Side-chain substitutions in a nanobody against YqjI

The starting design is a nanobody (VHH) modelled against the bacterial transcriptional regulator YqjI. Its three binding loops, CDR1 to CDR3, lie across a surface formed by target helices and neighbouring strands.

Target sequence: MNSQLFAGTLEMLILELVSEGPTYGYEITQQVTNRSSNEFELKEGSLYPALHKMQRKKLLKSFWREVDGRRRKYYELTIQGQKALNEKRQEWKQFSSAIDRILGAQSGLA

Starting nanobody: EVQLVESGGGLVQPGGSLRLSCAASGFTFQYKFMSWVRQAPGKGLEWIGTIDYDGDTEYNPSLKSLVTISRDNSKNTLYLQMNSLRAEDTATYYCAAVFFDFVPLDGFGMAYWGQGTTVTVSS

Backbone model:
């Protein structure tokens, strides 16, 4: 898997997962792995730098929560984060569509 | 190899203060959640607190007024400041790295542990 492509989409993936409700870092890694059918592997060393950067950009806010005798840092989407997600979805749609048209044109011998 | 090495323990008088240090190596310290945990003689582990990569700290409510956890990412070092110490604070103090964000309230289940440093509060 191309590491630069994954890194370039990581913020969008995190925004999407957090938009579904407050969640914590380990759960984000499990969801990335599960929903990508193991194509993506998100580790602590990639996860927390991204979360830290997104907090500084005010796309996420965080809070501690106790569940089942454990404390975890939860993240939730801000209004700015939702706007960023909408923009990234649109950019991805345009990008992927452009790529598909080129690949389809090659297949169709345009 | 992961290493966590605590220092700064020793004998201190009741009412005194002490600062413990934990030098970390073998992993990316700046993004790791870090904890202090203690074990009094003959007792179980007691979670003191956890600090995230951004310096946001959660404490055991019973100890919150007595302790301050901080970190210096440029030195890969975790700190525990303890004030107004009492005989009941006599314990071995452990530095621990948290697995992701899983902070167990009973102090078990940390990803990496130091060997501990002993603090004795006595006249």
């Amino acid at each position: 898997m191309n590491s630069q492509l994954f890194a370039g989409t990581l913020e969008m993936l995190i925004l999407e997962l957090v938009s579904e409700g407050p969640t914590y870092g380990y759960e984000i890694t499990q969801q990335v792995t599960n929903r990508s059918s193991n194509e993506f592997e998100l580790k602590e060393g990639s996860l927390y730098p991204a979360l830290h950067k997104m907090q500084r950009k005010k796309l996420l806010k965080s809070f501690w929560r106790e569940v089942d005798g454990r404390r975890r840092k939860y993240y939730e989407l801000t209004i700015q984060g939702q706007k960023a997600l909408n923009e990234k979805r649109q950019e991805w749609k345009q990008f992927s569509s452009a790529i598909d048209r080129i690949l389809g044109a090659q297949s169709g011998l345009a | 190899e992961v290493q966590l090495v605590e220092s700064g323990g020793g004998l201190v008088q009741p009412g005194g203060s002490l600062r413990l240090s934990c030098a970390a190596s073998g992993f990316t310290f700046q993004y790791k959640f870090m904890s202090w945990v203690r074990q009094a003689p003959g007792k179980g582990l007691e979670w003191i607190g956890t600090i995230d990569y951004d310096g946001d700290t959660e404490y055991n409510p019973s100890l919150k007024s007595l302790v301050t956890i901080s970190r210096d990412n440029s030195k890969n070092t975790l700190y525990l400041q303890m004030n107004s110490l009492r005989a009941e604070d006599t314990a071995t103090y452990y530095c621990a790295a948290v697995f992701f964000d899983f902070v167990p309230l009973d102090g078990f289940g940390m990803a990496y542990w130091g060997q501990g440093t002993t603090v004795t509060v006595s006249s």

Numbering runs sequentially along each chain, without an antibody scheme. CDR1 meets the target's helical residues Glu44, Tyr48, Pro49 and His52. CDR2 spans from that helix to the strand residues Trp64, Arg71 and Lys73. CDR3 reaches the area around target Tyr26 and pairs its backbone with Gly69 and Arg71. Every structure here, and every gain, loss or lack of change, is estimated by computation rather than measured.

1. What does F100H do in CDR3? It is predicted to diminish binding sharply. Binder Phe100 nestles among the target's Tyr26, Thr29, Glu44, Leu47 and Tyr48, whereas the histidine variant cannot be placed reliably. A smaller, more polar ring probably suits this pocket between helices poorly.

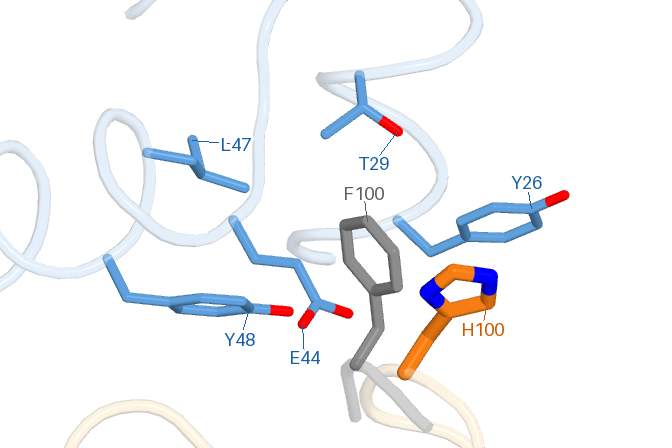
F100H is shown with the old side chain in gray, the new one in orange, and target Tyr26, Thr29, Glu44, Leu47 and Tyr48 in blue. Throughout, dashed lines are the polar contacts of just the one model drawn; the description keeps to bonds found in a majority of the models.

2. How does P104H, further along CDR3, fare? The predicted effect is strongly negative. Binder Pro104 only grazes target Gly69 and Arg70, yet replacing it leaves the complex uncertain. Those contacts hardly explain the loss; the rigid proline may hold the loop in shape for its neighbours' backbone hydrogen bonds.

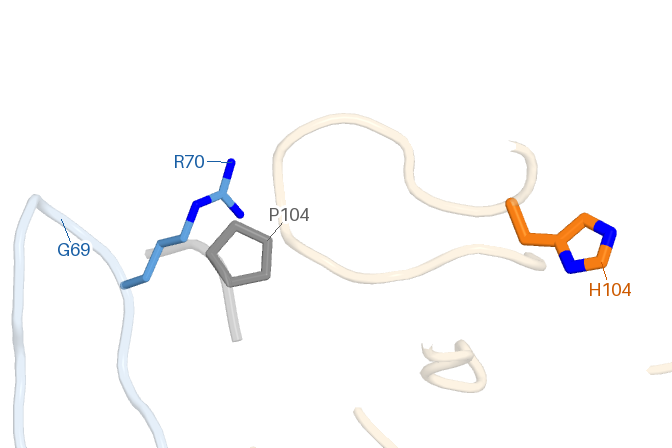
P104H is overlaid on the earlier pose beside target Gly69 and Arg70.

3. What follows from F100V? This variant is predicted to bind far more weakly. No dependable arrangement emerges once the ring leaves the pocket by target Tyr26 and Leu47. Valine is hydrophobic, but probably too short to fill the space.

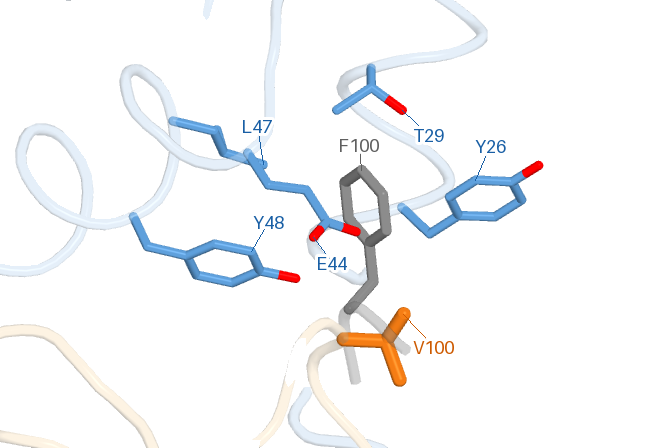
F100V appears among target Tyr26, Thr29, Glu44, Leu47 and Tyr48.

4. And F100L? Predicted binding again falls steeply. Leucine reaches further than valine, but the nanobody still has no well-defined placement. Together, the substitutions here suggest that the pocket favors a side chain that is at once large, flat and nonpolar.

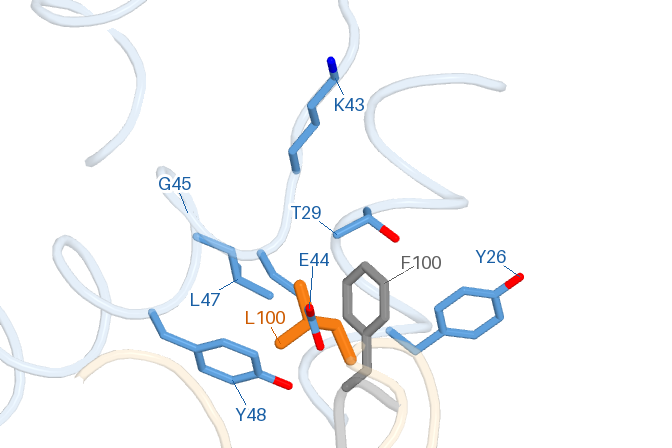
F100L is overlaid on the earlier pose, with target residues including Tyr26, Glu44, Leu47 and Tyr48.

5. What happens with Y31L in CDR1? It is predicted to diminish binding greatly. Binder Tyr31 rests against target Tyr48, Pro49 and His52, while the leucine variant gives no trustworthy complex. A branched side chain may be a poor match for this patch of rings.

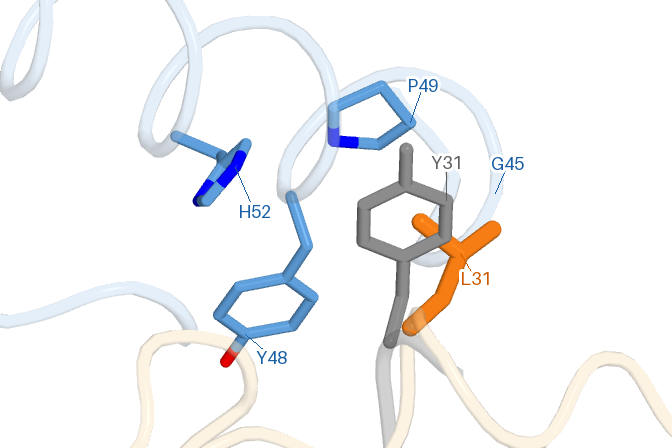
Y31L is shown with target Gly45, Tyr48, Pro49 and His52.

6. How does F102T in CDR3 compare? It is predicted to boost binding and replaces the start as the current lead. Binder Phe102 leans on target Arg72; threonine keeps that contact, hydrogen-bonds to the same arginine and also meets Arg70. Its hydroxyl plausibly suits these polar neighbours. Elsewhere, binder Asp54 gains a hydrogen bond to target His52, and binder Asp101 engages target Gly25 and the Tyr26 backbone, so some benefit may be indirect.

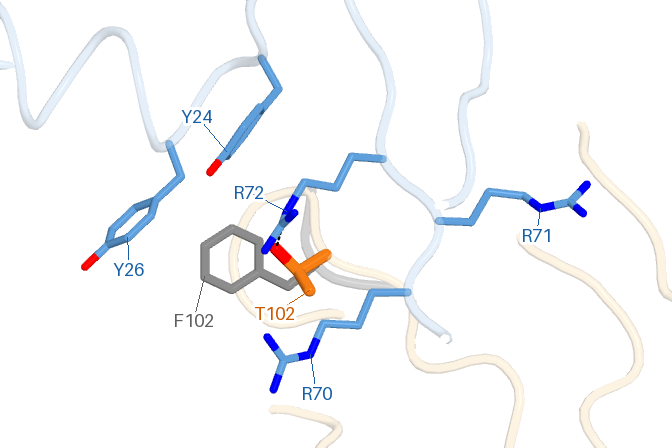
F102T is shown with target Tyr24, Tyr26, Arg70, Arg71 and Arg72.

7. What is the effect of Q30R in CDR1? The predicted effect is positive, and the substitution joins F102T in the current lead. Binder Gln30 has no lasting target contact, and arginine only brushes target His52. Neighbouring binder Tyr31 regains its original packing against that histidine, which may contribute, but the contacts give no firm explanation.

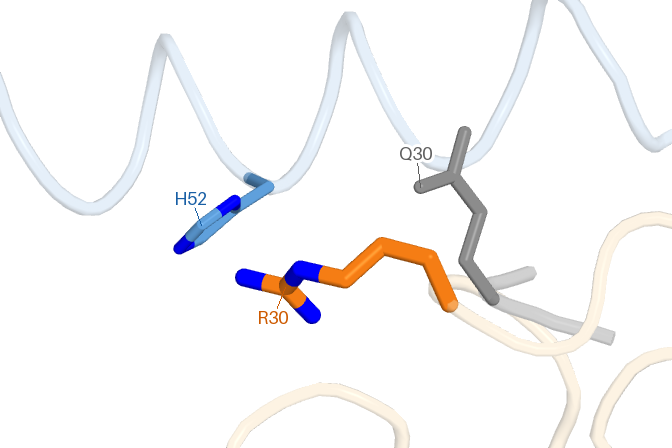
Q30R appears beside target His52.

8. What does Y53H do in CDR2? The variant is predicted to bind much more weakly. Binder Tyr53 lies against target Tyr48 and His52 and hydrogen-bonds to Gln55 and Tyr75. With histidine, the nanobody's position becomes uncertain, perhaps because the shorter side chain cannot bridge these helix and strand partners.

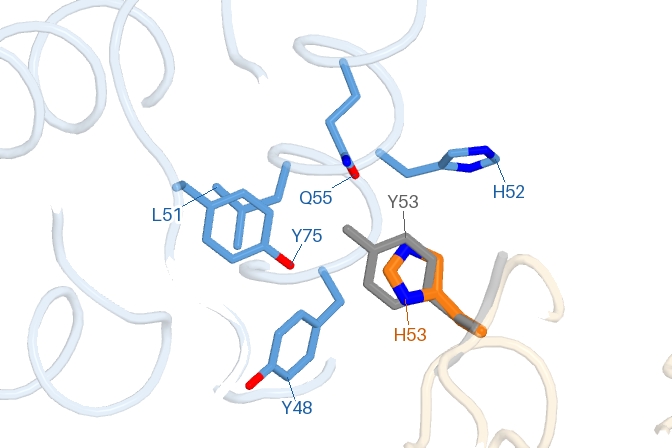
Y53H is overlaid on the earlier pose with target Tyr48, Leu51, His52, Gln55 and Tyr75.

9. How does F99Y in CDR3 fare? Predicted binding is about the same, so the current lead keeps Phe99. Either ring sits against target Tyr26, and the added hydroxyl finds no new partner on the target.

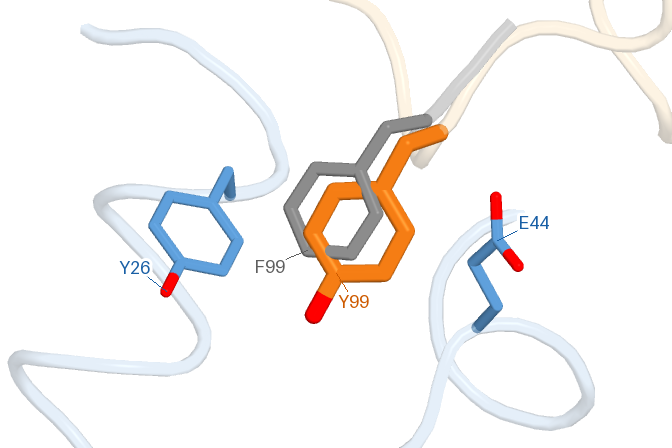
F99Y is shown with target Tyr26 and Glu44.

10. What comes of D54N in CDR2? The predicted effect is neutral, and Asp54 stays. In the current lead this aspartate only skims target His52, whereas asparagine hydrogen-bonds to His52 and Gln55. The new bonds may simply repay the cost of taking polar groups out of water.

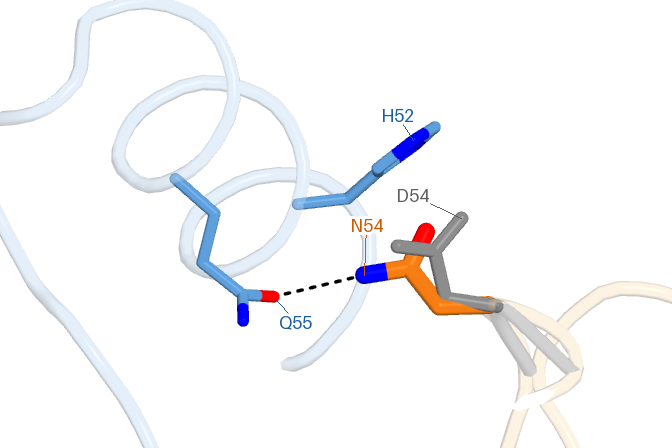
D54N appears with target His52 and Gln55.

11. What about D101H in CDR3? It is predicted to diminish binding severely. Binder Asp101 fits against target Tyr24, Gly25 and Tyr48, hydrogen-bonding to Tyr48 and to the backbone of Gly25 and Tyr26. The histidine variant has no reliable placement. Backbone NH groups at the start of a helix welcome a carboxylate, which a bulkier ring probably cannot imitate.

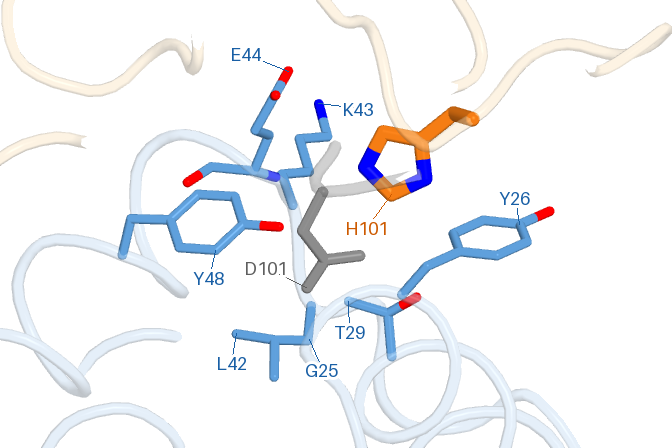
D101H is overlaid on the earlier pose, with target residues including Gly25, Tyr26, Glu44 and Tyr48.

12. How does D101S compare with the current lead? Its predicted effect is also strongly negative. The nanobody adopts a different pose, in which serine makes no stable contact with the target. Being small and polar seems insufficient: the network around target Gly25 probably depends on aspartate's charge and reach.

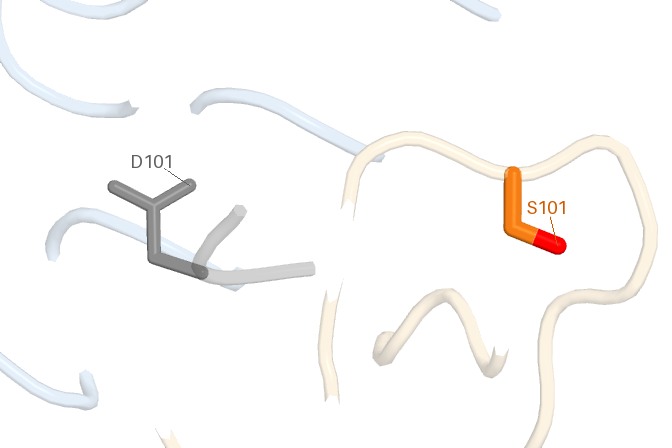
The D101S substitution is shown in close-up.

13. What does E58D do in CDR2? This variant is predicted to bind more tightly and becomes the current lead. Aspartate keeps glutamate's salt bridge to target Arg71 and its contact with Trp64, although the packing against Arg71 goes. Binder Asp52 now meets target Trp64 too, so the shorter acid may let CDR2 settle better against the strands.

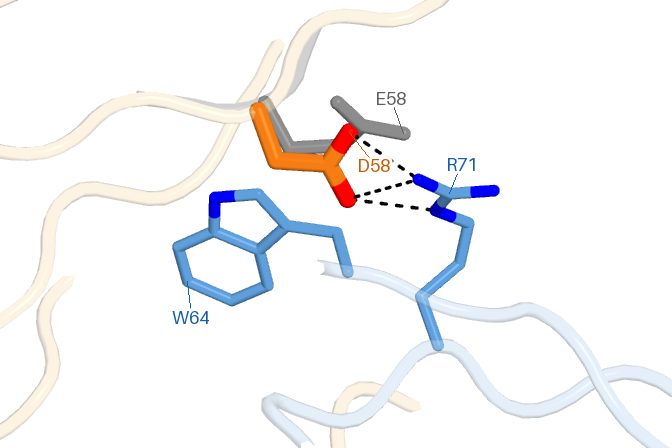
E58D is shown with target Trp64 and Arg71.

14. What follows from D58F at that position? A large drop in binding is predicted. Phenylalanine touches target Trp64 and Arg71 but cannot form the salt bridge. Binder Trp47 and Thr50 also lose their contacts with target Arg71 and Trp64, respectively. Both the missing charge and the added bulk may be responsible.

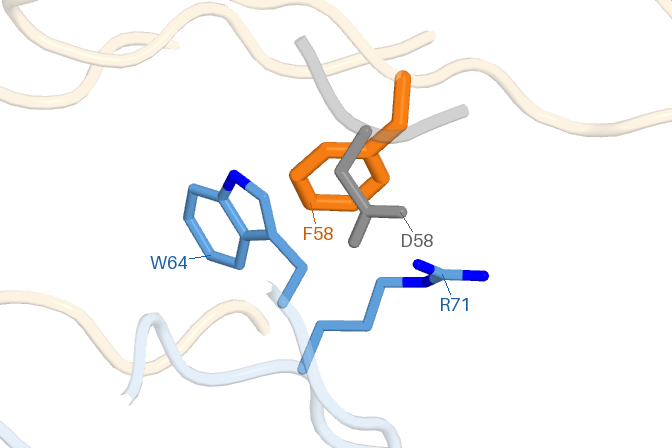
D58F appears beside target Trp64 and Arg71.

15. How does K32Y in CDR1 fare? It is predicted to bind far more weakly. Binder Lys32 forms a salt bridge with target Glu44, while tyrosine finds no steady partner. Binder Tyr31 also trades target Tyr48 and His52 for Gly45, and binder Asp101 loses its backbone hydrogen bond to target Tyr48. Some new CDR2 packing does not compensate, suggesting that the charge pair helps to position CDR1.

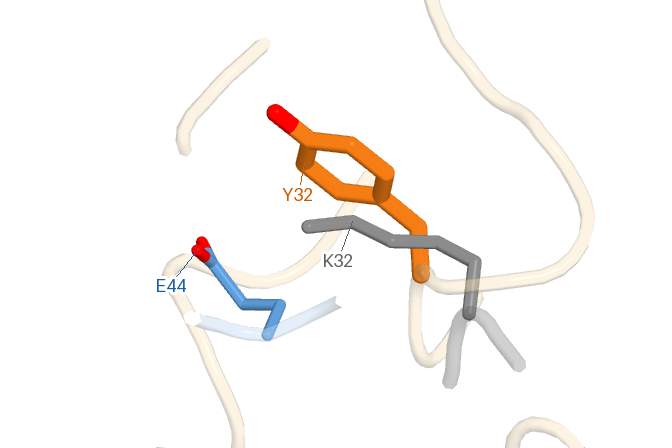
K32Y is shown with target Glu44.

16. What is the effect of T102I in CDR3? Little change in binding is predicted, and Thr102 remains. Isoleucine gives up the hydrogen bond to target Arg72, still touches Arg70 and Arg72, and adds Tyr24 and Tyr26. Wider nonpolar contact may offset the lost bond, or the compact, branched shape common to both residues may matter more than the hydroxyl.

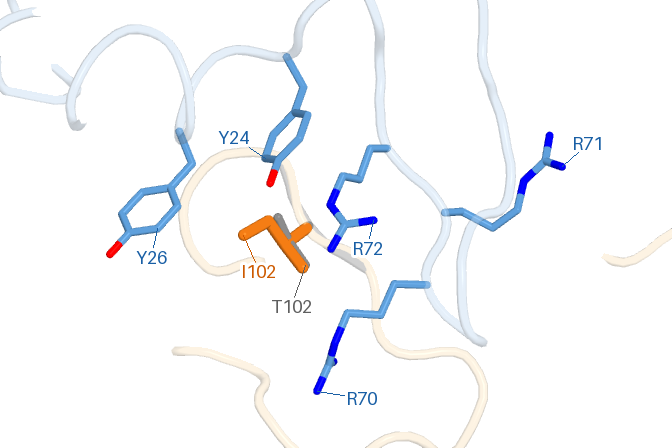
T102I appears with target Tyr24, Tyr26, Arg70 and Arg72.

17. What happens with Y31F in CDR1? The predicted effect is negligible, so Tyr31 is kept. Both rings cover target Tyr48, Pro49 and His52. Set beside the leucine result, this suggests that the aromatic ring matters and its hydroxyl is dispensable.

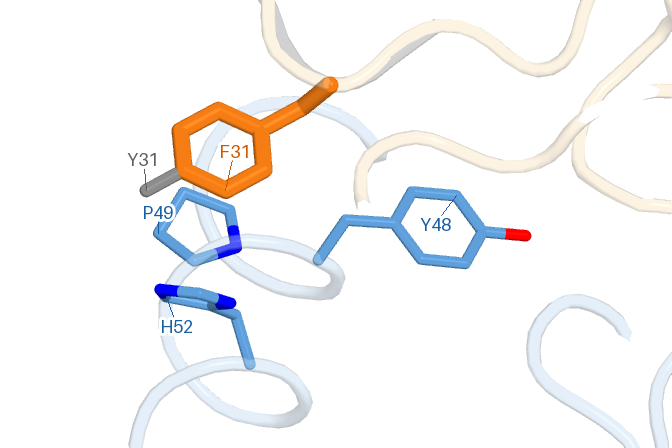
Y31F is shown with target Tyr48, Pro49 and His52.

18. What does F33I do in CDR1? It is predicted to diminish binding substantially. Binder Phe33 contacts target Tyr48, Trp64 and Lys73, whereas isoleucine scarcely reaches Trp64. It probably leaves a gap between helix and strands where the ring sat.

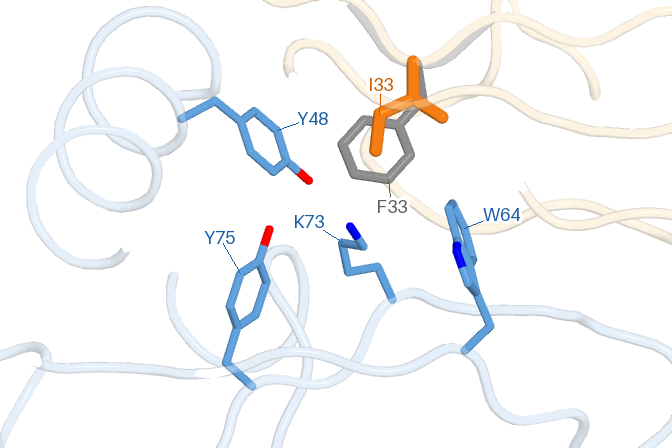
F33I appears with target Tyr48, Trp64, Lys73 and Tyr75.

The best design overall is variant 13, carrying Q30R+E58D+F102T. It is predicted to bind much more tightly than the start, and its interface is modelled with confidence.

Final nanobody: EVQLVESGGGLVQPGGSLRLSCAASGFTFRYKFMSWVRQAPGKGLEWIGTIDYDGDTDYNPSLKSLVTISRDNSKNTLYLQMNSLRAEDTATYYCAAVFFDTVPLDGFGMAYWGQGTTVTVSS

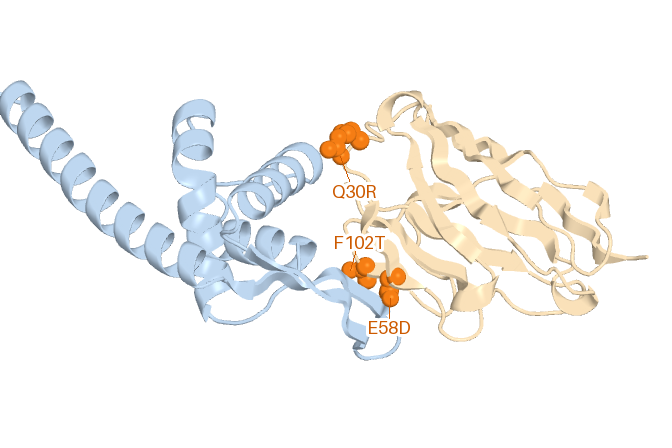
The whole final complex shows the target in pale blue and the binder in pale orange, with the Q30R+E58D+F102T side chains as orange spheres.

Against this face of YqjI, the predictions favor a cluster of aromatic side chains around target Tyr48: binder Phe100 between the helices, Phe33 and Tyr53 linking helix to strands, and tyrosine or phenylalanine at position 31. They also favor well-placed charges, with binder Asp101 at the helix start formed by target Gly25 and Tyr26, binder Lys32 opposite target Glu44, and an acid at position 58, preferably aspartate, opposite target Arg71.

Elsewhere in the binder, the models prefer proline at 104, threonine or isoleucine at 102 and, for less clear reasons, arginine at 30. They tolerate tyrosine at 99 and asparagine at 54. They argue against replacing the clustered rings with histidine or aliphatic residues, removing the charges at 32, 58 or 101, or assuming that an extra hydrogen bond alone makes a design better.